# Substitutions in a nanobody against a Lactuca cupin protein

Our target was the (S)-ureidoglycine aminohydrolase cupin domain-containing protein from Lactuca: MASLIISPPLISSSKRTKPEFKTSHSSTHGGGMIISMQRPLEEIYSIRVEKNVSKERLSELGVSKWSTWKTGKCNVPWDWHVDQLVYIEEGEVRVVPEGSERHMSFVAGDLVRYPKWFEADLWFNGYYQERYSFRAYGDD

Here is the starting nanobody, numbered sequentially along its chain: QVQLQESGGGLVQAGGSLRLSCAASGNTFDDYPMGWYRQAPGKEREFVAAISWSGRTSYADSVKGRFTISRDNAKNTVYLQMNSLKPEDTAVYYCASIPFNYWGQGTQVTVSS

Backbone model:
């Protein structure tokens, strides 16, 4: 039990490494046109994101005591049945909400809270490392 | 505190089938994604398949169409049905809970030609 997981899956054979979703700005509809009036997915799905989180904030949360998870290139379907706080230490996750054609991208330095009942496909294009803490009843 | 126990491995001829099982215990949340990984001698461990609580699945391209992951939440068990087995499927197969980073001890699958 002592060394359950040391390294991420080393070889990713995911054929969904680069899904048909664009990774950067959307297409140019008329040169300089804002990408529609669409609300950010974080707002729609109640995903709380803090960018460039300070060391003081991380210390307040006790992130150094959180569990660590690592992976290589893969695609994982996920259903949140409890809130999860995630601090990303390395890499990028692309989060495609169930039923959506759009994605969110979170990178190293981001603190993300995924709410209970959120459903998504998570895409990892390479090495990824996070710290996480679940916020089940009684944990807050 | 999660314990994962794989079973169902063995020796099978090419074109044959095997069904692997992974029994989970000590899990505080039955609704985490579960997955199968494999490691052949001298190679790095690779992703095979994953399944969410609600039954949504993903597969590595090398096994898509031949392997099926499923779960029985009443038994806290995840299965990997492996059909049309090829010698290159020979590996130790590991069950894992995602993202808890718990791994089972592995079960050997050997596919002879």
């Amino acid at each position: 039990m002592a060394s359950l997981i040391i390294s991420p899956p080393l070889i990713s054979s995911s054929k969904r490494t680069k899904p048909e979703f664009k990774t950067s700005h959307s297409s140019t509809h008329g040169g300089g046109m804002i990408i529609s009036m669409q609300r950010p997915l974080e707002e729609i799905y109640s995903i709380r994101v803090e960018k460039n989180v300070s060391k003081e904030r991380l210390s307040e949360l006790g992130v150094s005591k959180w569990s660590t998870w690592k992976t290589g290139k893969c695609n994982v379907p996920w259903d949140w049945h409890v809130d999860q706080l995630v601090y990303i230490e390395e890499g990028e996750v692309r989060v495609v909400p169930e039923g959506s054609e759009r994605h969110m991208s979170f990178v190293a330095g981001d603190l993300v809270r995924y709410p209970k009942w959120f459903e998504a496909d998570l895409w990892f294009n390479g090495y990824y490392q996070e710290r996480y803490s679940f916020r089940a009843y009684g944990d807050d | 505190q999660v314990q994962l126990q794989e079973s169902g491995g063995g020796l099978v001829q090419a074109g044959g089938s095997l069904r692997l099982s992974c029994a989970a215990s000590g899990n505080t949340f039955d609704d985490y994604p579960m997955g199968w990984y494999r490691q052949a001698p001298g190679k790095e461990r690779e992703f095979v398949a994953a399944i969410s609580w609600s039954g949504r699945t993903s597969y590595a391209d090398s096994v898509k169409g031949r392997f099926t992951i499923s779960r029985d939440n009443a038994k806290n068990t995840v299965y990997l049905q492996m059909n049309s087995l090829k010698p290159e499927d020979t590996a130790v197969y590991y069950c894992a809970s995602i993202p808890f980073n718990y791994w089972g001890q592995g079960t050997q699958v050997t596919v002879s030609s």

Every structure and binding outcome I describe came from computational prediction, and none was measured.

## S to T at position 52

Introducing S to T at position 52 sharply decreased the binder's predicted affinity. In the starting design, our reference, this CDR2 serine lay against the target's P77 and hydrogen-bonded to its D79. With threonine, the binder could not be placed reliably. The hydroxyl was still there, so I suspect the added methyl crowded the site.

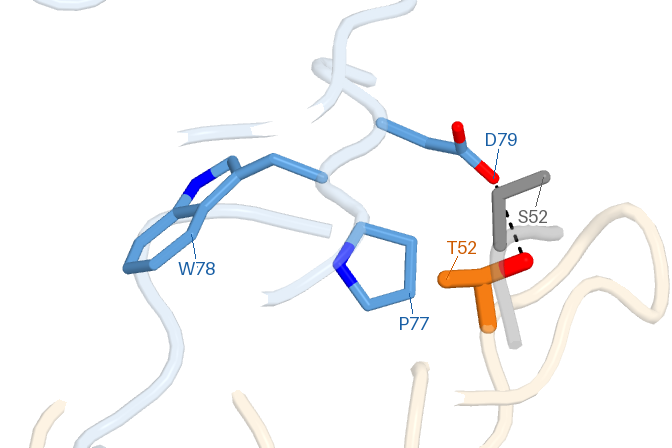
S to T at position 52 beside target P77, W78 and D79, with the old side chain gray, the new one orange and target residues blue. Here and below, any dashes link polar atoms that lie close in one sampled model; the text goes by what most predictions agree on, which may be fewer bonds.

## I to K at position 98

My guess, from the prediction, is that I to K at position 98 weakened binding. This CDR3 isoleucine had rested against the target's W69, V76 and W78, whereas lysine only grazed target W69 and Y132. The binder shifted, and its F29 and P99 lost contacts too. A flexible, charged side chain probably suited this hydrophobic patch poorly.

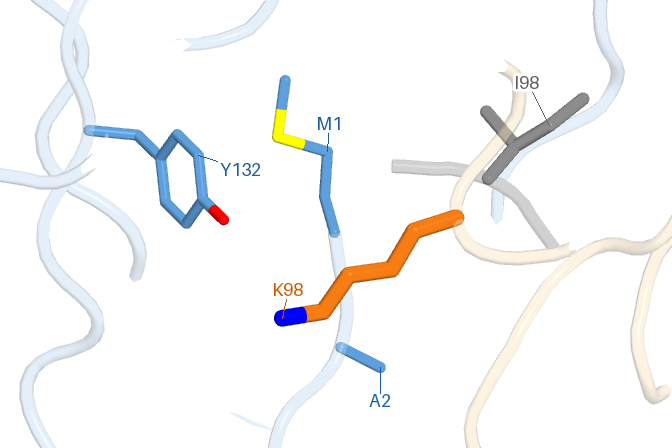
I to K at position 98, with the old binder overlaid on the new pose, near target M1, A2 and Y132.

## P to I at position 33

The sequence containing P to I at position 33 was predicted to bind more tightly, and it became the reference. In CDR1, isoleucine touched the same target residues as proline, V76 and W78, while the binder's Y32 came away from that tryptophan. Perhaps the branched side chain fitted the nonpolar surface better, though the contacts alone did not show it.

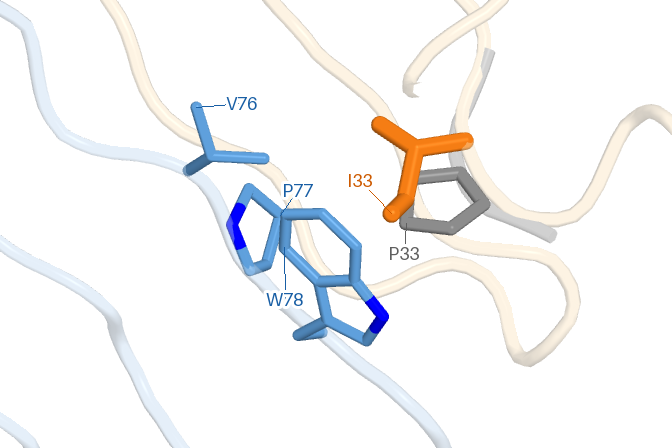
P to I at position 33 beside target V76, P77 and W78.

## S to T at position 52, with I33 present

For the variant with S to T at position 52, the modelled interface bound far worse than the new reference. Serine had still been contacting target P77 and D79, and threonine again left no trustworthy pose. Having I33 in the binder evidently did not make threonine tolerable.

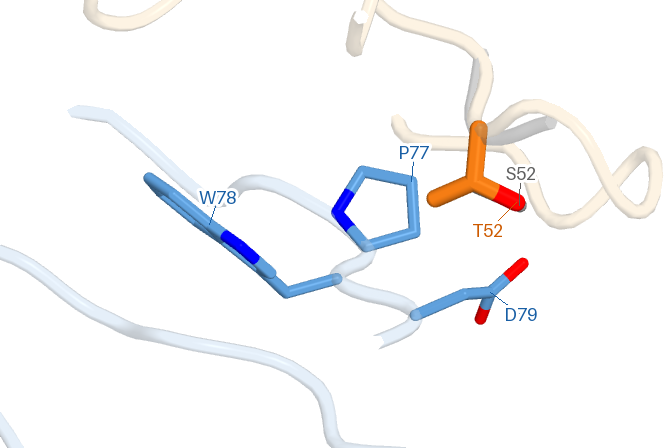
S to T at position 52, overlaid on the earlier pose, with target P77, W78 and D79.

## R to V at position 56

Here's what R to V at position 56 did: it greatly lowered predicted affinity. Consider how much this CDR2 arginine had been doing. It lay on the target's P77, hydrogen-bonded to the backbone of target W78 and A120, and formed salt bridges with target D79, E98 and D121. Valine, short and uncharged, had no way to supply those polar interactions, and no convincing complex emerged.

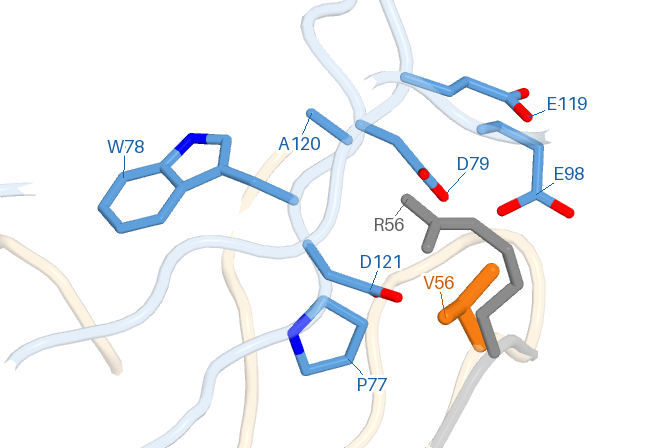
R to V at position 56, overlaid on the earlier pose, with target residues including D79, E98 and D121.

## S to E at position 54

With S to E at position 54, the binder's hold was expected to loosen greatly. This CDR2 serine had hydrogen-bonded to target D79 through both backbone and side chain. The glutamate candidate found no dependable pose, plausibly because it brought a longer, negative side chain up to an already acidic surface.

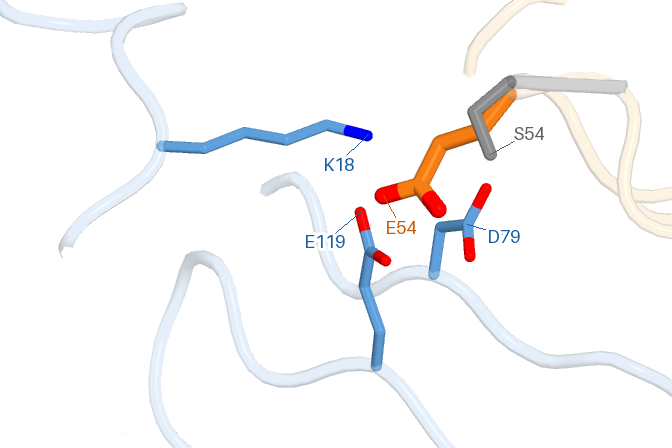
S to E at position 54, overlaid on the earlier pose, with target K18, D79 and E119.

## R to L at position 56

Introducing R to L at position 56 cut predicted affinity steeply, and the binder's placement became uncertain. Leucine offered more nonpolar bulk than valine, but apparently that could not replace arginine's salt bridges and its hydrogen bonds to the target backbone.

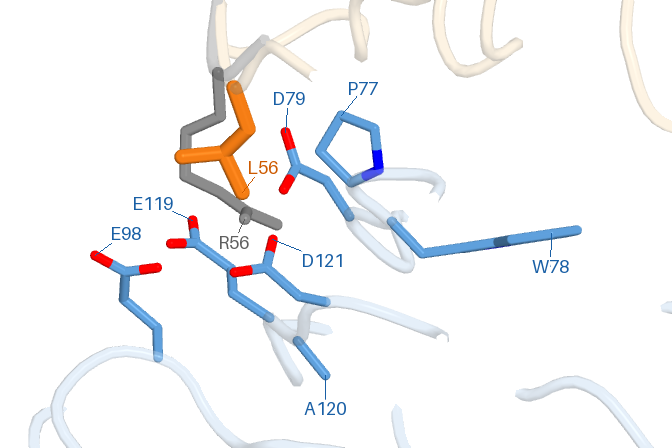
R to L at position 56, overlaid on the earlier pose, with target residues including D79, E98 and D121.

## S to G at position 52

My reading of the prediction is that S to G at position 52 weakened binding, though less drastically than threonine. Glycine kept a pose but only brushed target P77 and D79, losing serine's packing and hydrogen bond. Together, these candidates suggested a snug site, where threonine was too big and glycine too small.

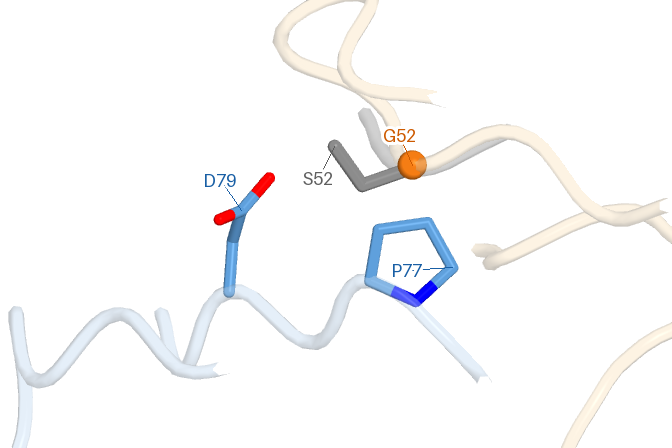
S to G at position 52 beside target P77 and D79.

## R to Y at position 56

The sequence containing R to Y at position 56 was predicted to bind far more loosely, with no credible pose. Tyrosine is large and can donate a hydrogen bond, but it lacks the positive charge that had paired with target D79, E98 and D121. Size alone seemed insufficient.

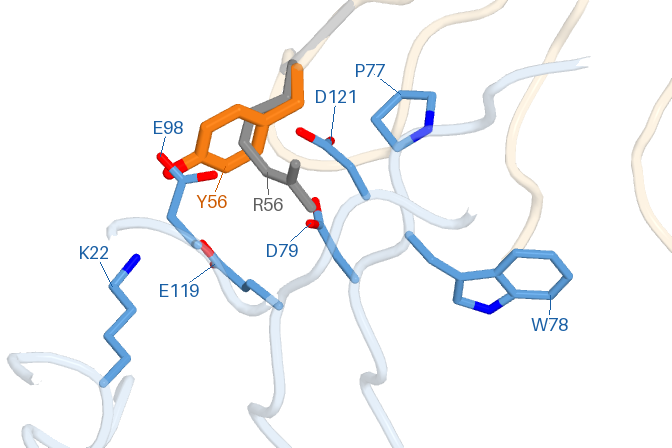
R to Y at position 56, overlaid on the earlier pose, with target residues including D79, E98 and D121.

## R to N at position 56

For the variant with R to N at position 56, the computed interface bound much worse. The binder moved, and asparagine made a hydrogen bond to target E119 in place of arginine's whole network. Nonpolar, aromatic and neutral polar replacements had all fared badly, which pointed to a need for charge combined with reach.

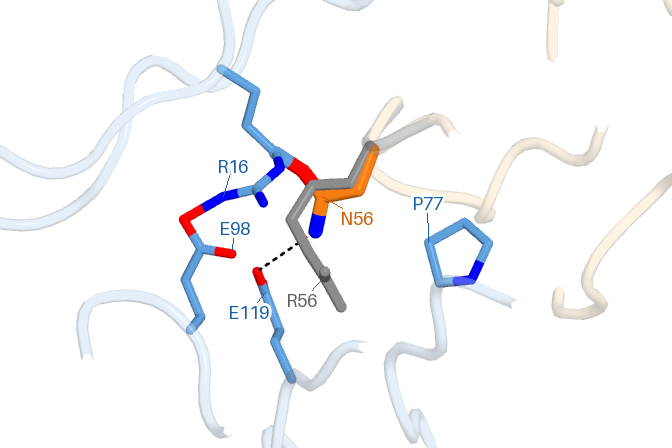
R to N at position 56, with the old binder overlaid on the new pose, near target R16, P77, E98 and E119.

## D to Y at position 31

Here's what D to Y at position 31 did: it raised predicted affinity, giving us a new reference. This CDR1 aspartate had touched target H81 in the starting design, but had no consistent contact by this stage, and neither did tyrosine. The pose shifted, and the binder's I33 left target V76. Removing a negative charge might have helped against an acidic site, but the contacts did not explain the gain.

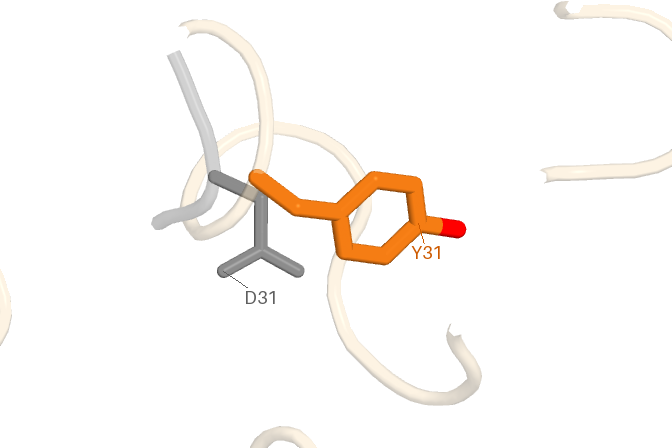
D to Y at position 31, with no target residue close enough to be drawn.

## S to T at position 52, with Y31 and I33 present

With S to T at position 52, the binder's modelled hold loosened dramatically. Serine's contacts with target P77 and D79 once more gave way to an unresolved pose. The same result in different backgrounds supported the idea of a local lack of room.

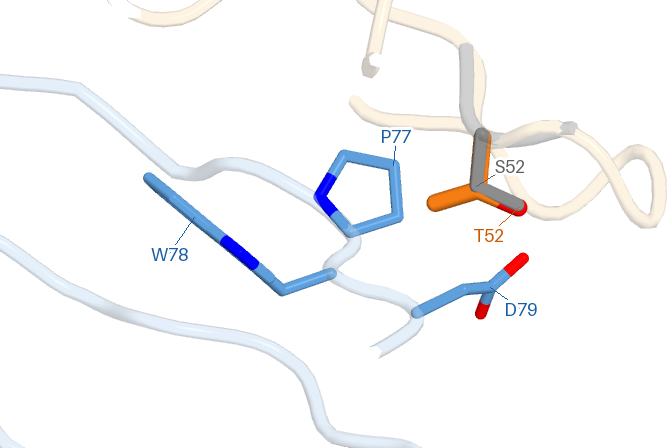
S to T at position 52, overlaid on the earlier pose, with target P77, W78 and D79.

## I to Y at position 51

Introducing I to Y at position 51 decreased predicted affinity. This CDR2 isoleucine had only skimmed target P77, and tyrosine made no lasting contact. As the binder shifted, its I33 regained target V76 while its I98 lost that contact. The effect was probably indirect, perhaps from the ring disturbing the loop's support.

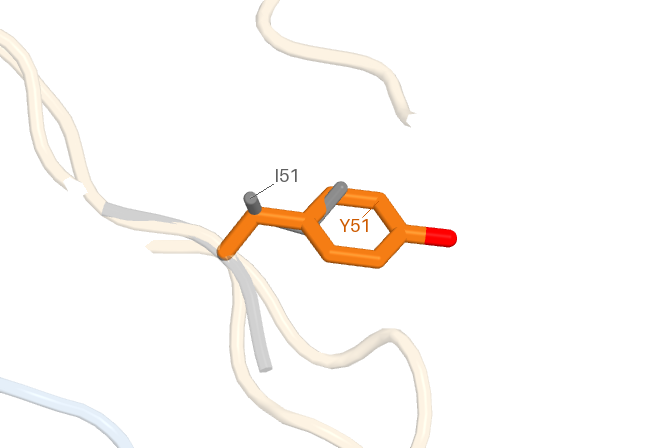
I to Y at position 51, with the old binder overlaid on the new pose and no target residue close enough to be drawn.

## I to T at position 98

My guess, following the model, is that I to T at position 98 greatly weakened binding. Of isoleucine's target partners, W69, V76 and W78, threonine kept only W78. In the shifted pose, the binder's W53 gained target H81, but its framework F47 lost target C74. As with lysine, a more polar side chain seemed to serve this patch badly.

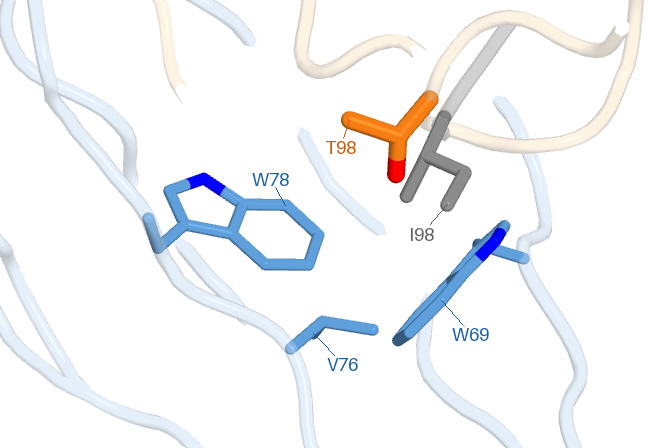
I to T at position 98 beside target W69, V76 and W78.

## P to T at position 99

The sequence containing P to T at position 99 was predicted to bind more tightly and took over as the reference. This CDR3 proline had leaned on target W69, W78 and Y132, while threonine made only glancing contact with target W69, W78 and F134.

So look at the rest of the binder. Its I98 traded packing on target W69 for a backbone hydrogen bond, its W53 picked up target H81, and its S54 hydrogen-bonded to target E119. Meanwhile, target D79 lost its hydrogen bond with binder S52 and its salt bridge with binder R56. Releasing proline's backbone constraint may have let the interface settle differently.

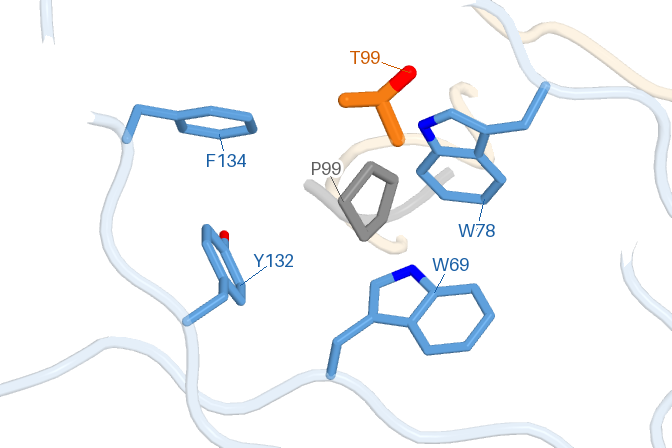
P to T at position 99 beside target W69, W78, Y132 and F134.

## I to T at position 33

For the variant with I to T at position 33, the predicted interface bound worse. Threonine exchanged packing on target W78 for a hydrogen bond to the backbone of target P77. The binder shifted, gaining contacts through its Y31, F47 and A50, but its F29 left target V82 and F134, and its Y32 left target H81. Isoleucine had now outperformed both proline and threonine, suggesting that nonpolar bulk mattered here.

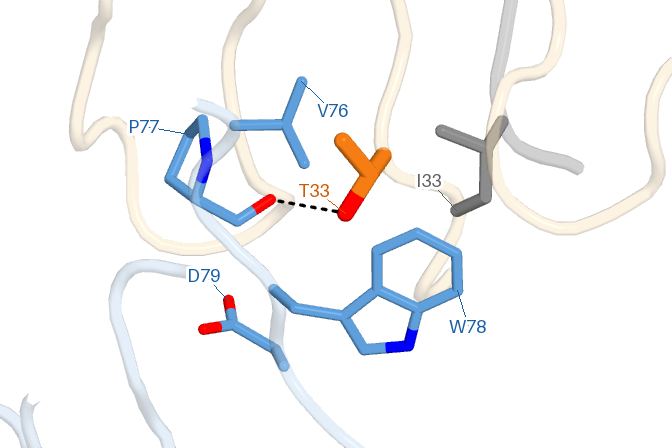
I to T at position 33 beside target V76, P77, W78 and D79.

## S to T at position 58

Here's what S to T at position 58 did: it lowered predicted affinity. Like serine, threonine at this CDR2 position touched target N75 and hydrogen-bonded to its backbone. It also reached target P77, as did the binder's A50 in the shifted pose. The added contacts did not account for the loss, although the methyl may have nudged the binder out of a better fit.

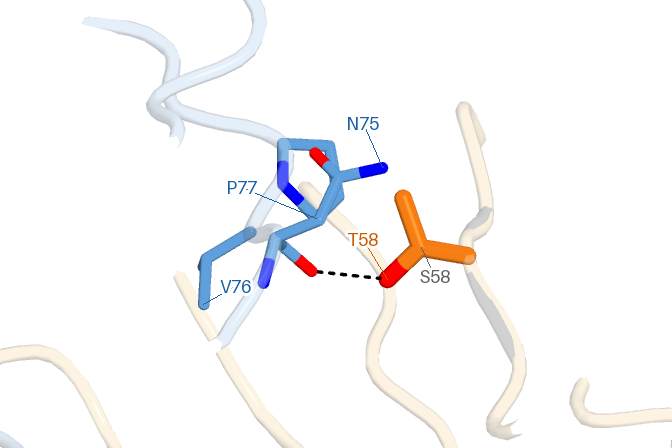
S to T at position 58, with the old binder overlaid on the new pose, near target N75, V76 and P77.

## The resulting design

The best design carried P to I at position 33, D to Y at position 31 and P to T at position 99. It was predicted to bind far better than the start, with a confidently modelled interface.

Here is its sequence: QVQLQESGGGLVQAGGSLRLSCAASGNTFDYYIMGWYRQAPGKEREFVAAISWSGRTSYADSVKGRFTISRDNAKNTVYLQMNSLKPEDTAVYYCASITFNYWGQGTQVTVSS

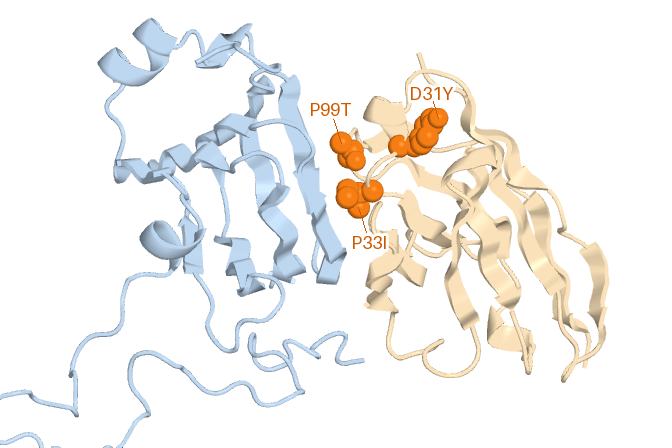
The final complex, with the target pale blue, the binder pale orange and side chains that differ from the start as orange spheres.

## What this target wants

Above all, the predictions favored a long, positive side chain at binder position 56. In the final model, R56 paired with target E98, E119 and D121 and hydrogen-bonded to the target backbone. Around it they favored serines: binder S52 against target P77, S54 bonding to target D79 and E119, and S58 at target N75.

They also favored branched hydrophobic residues, with binder I33 on target W78 and I98 on target V76 and W78. Binder F29 and F100 covered the patch around target F134, Y32 and W53 met target H81, and N101 met target W69 and K70, although none of these binder positions was varied. Binder Y31 and T99 were favored despite little direct contact.

The predictions argued against neutral replacements at binder position 56, threonine or glycine at 52, glutamate at 54, threonine at 58, tyrosine at 51, and polar side chains at 33 or 98.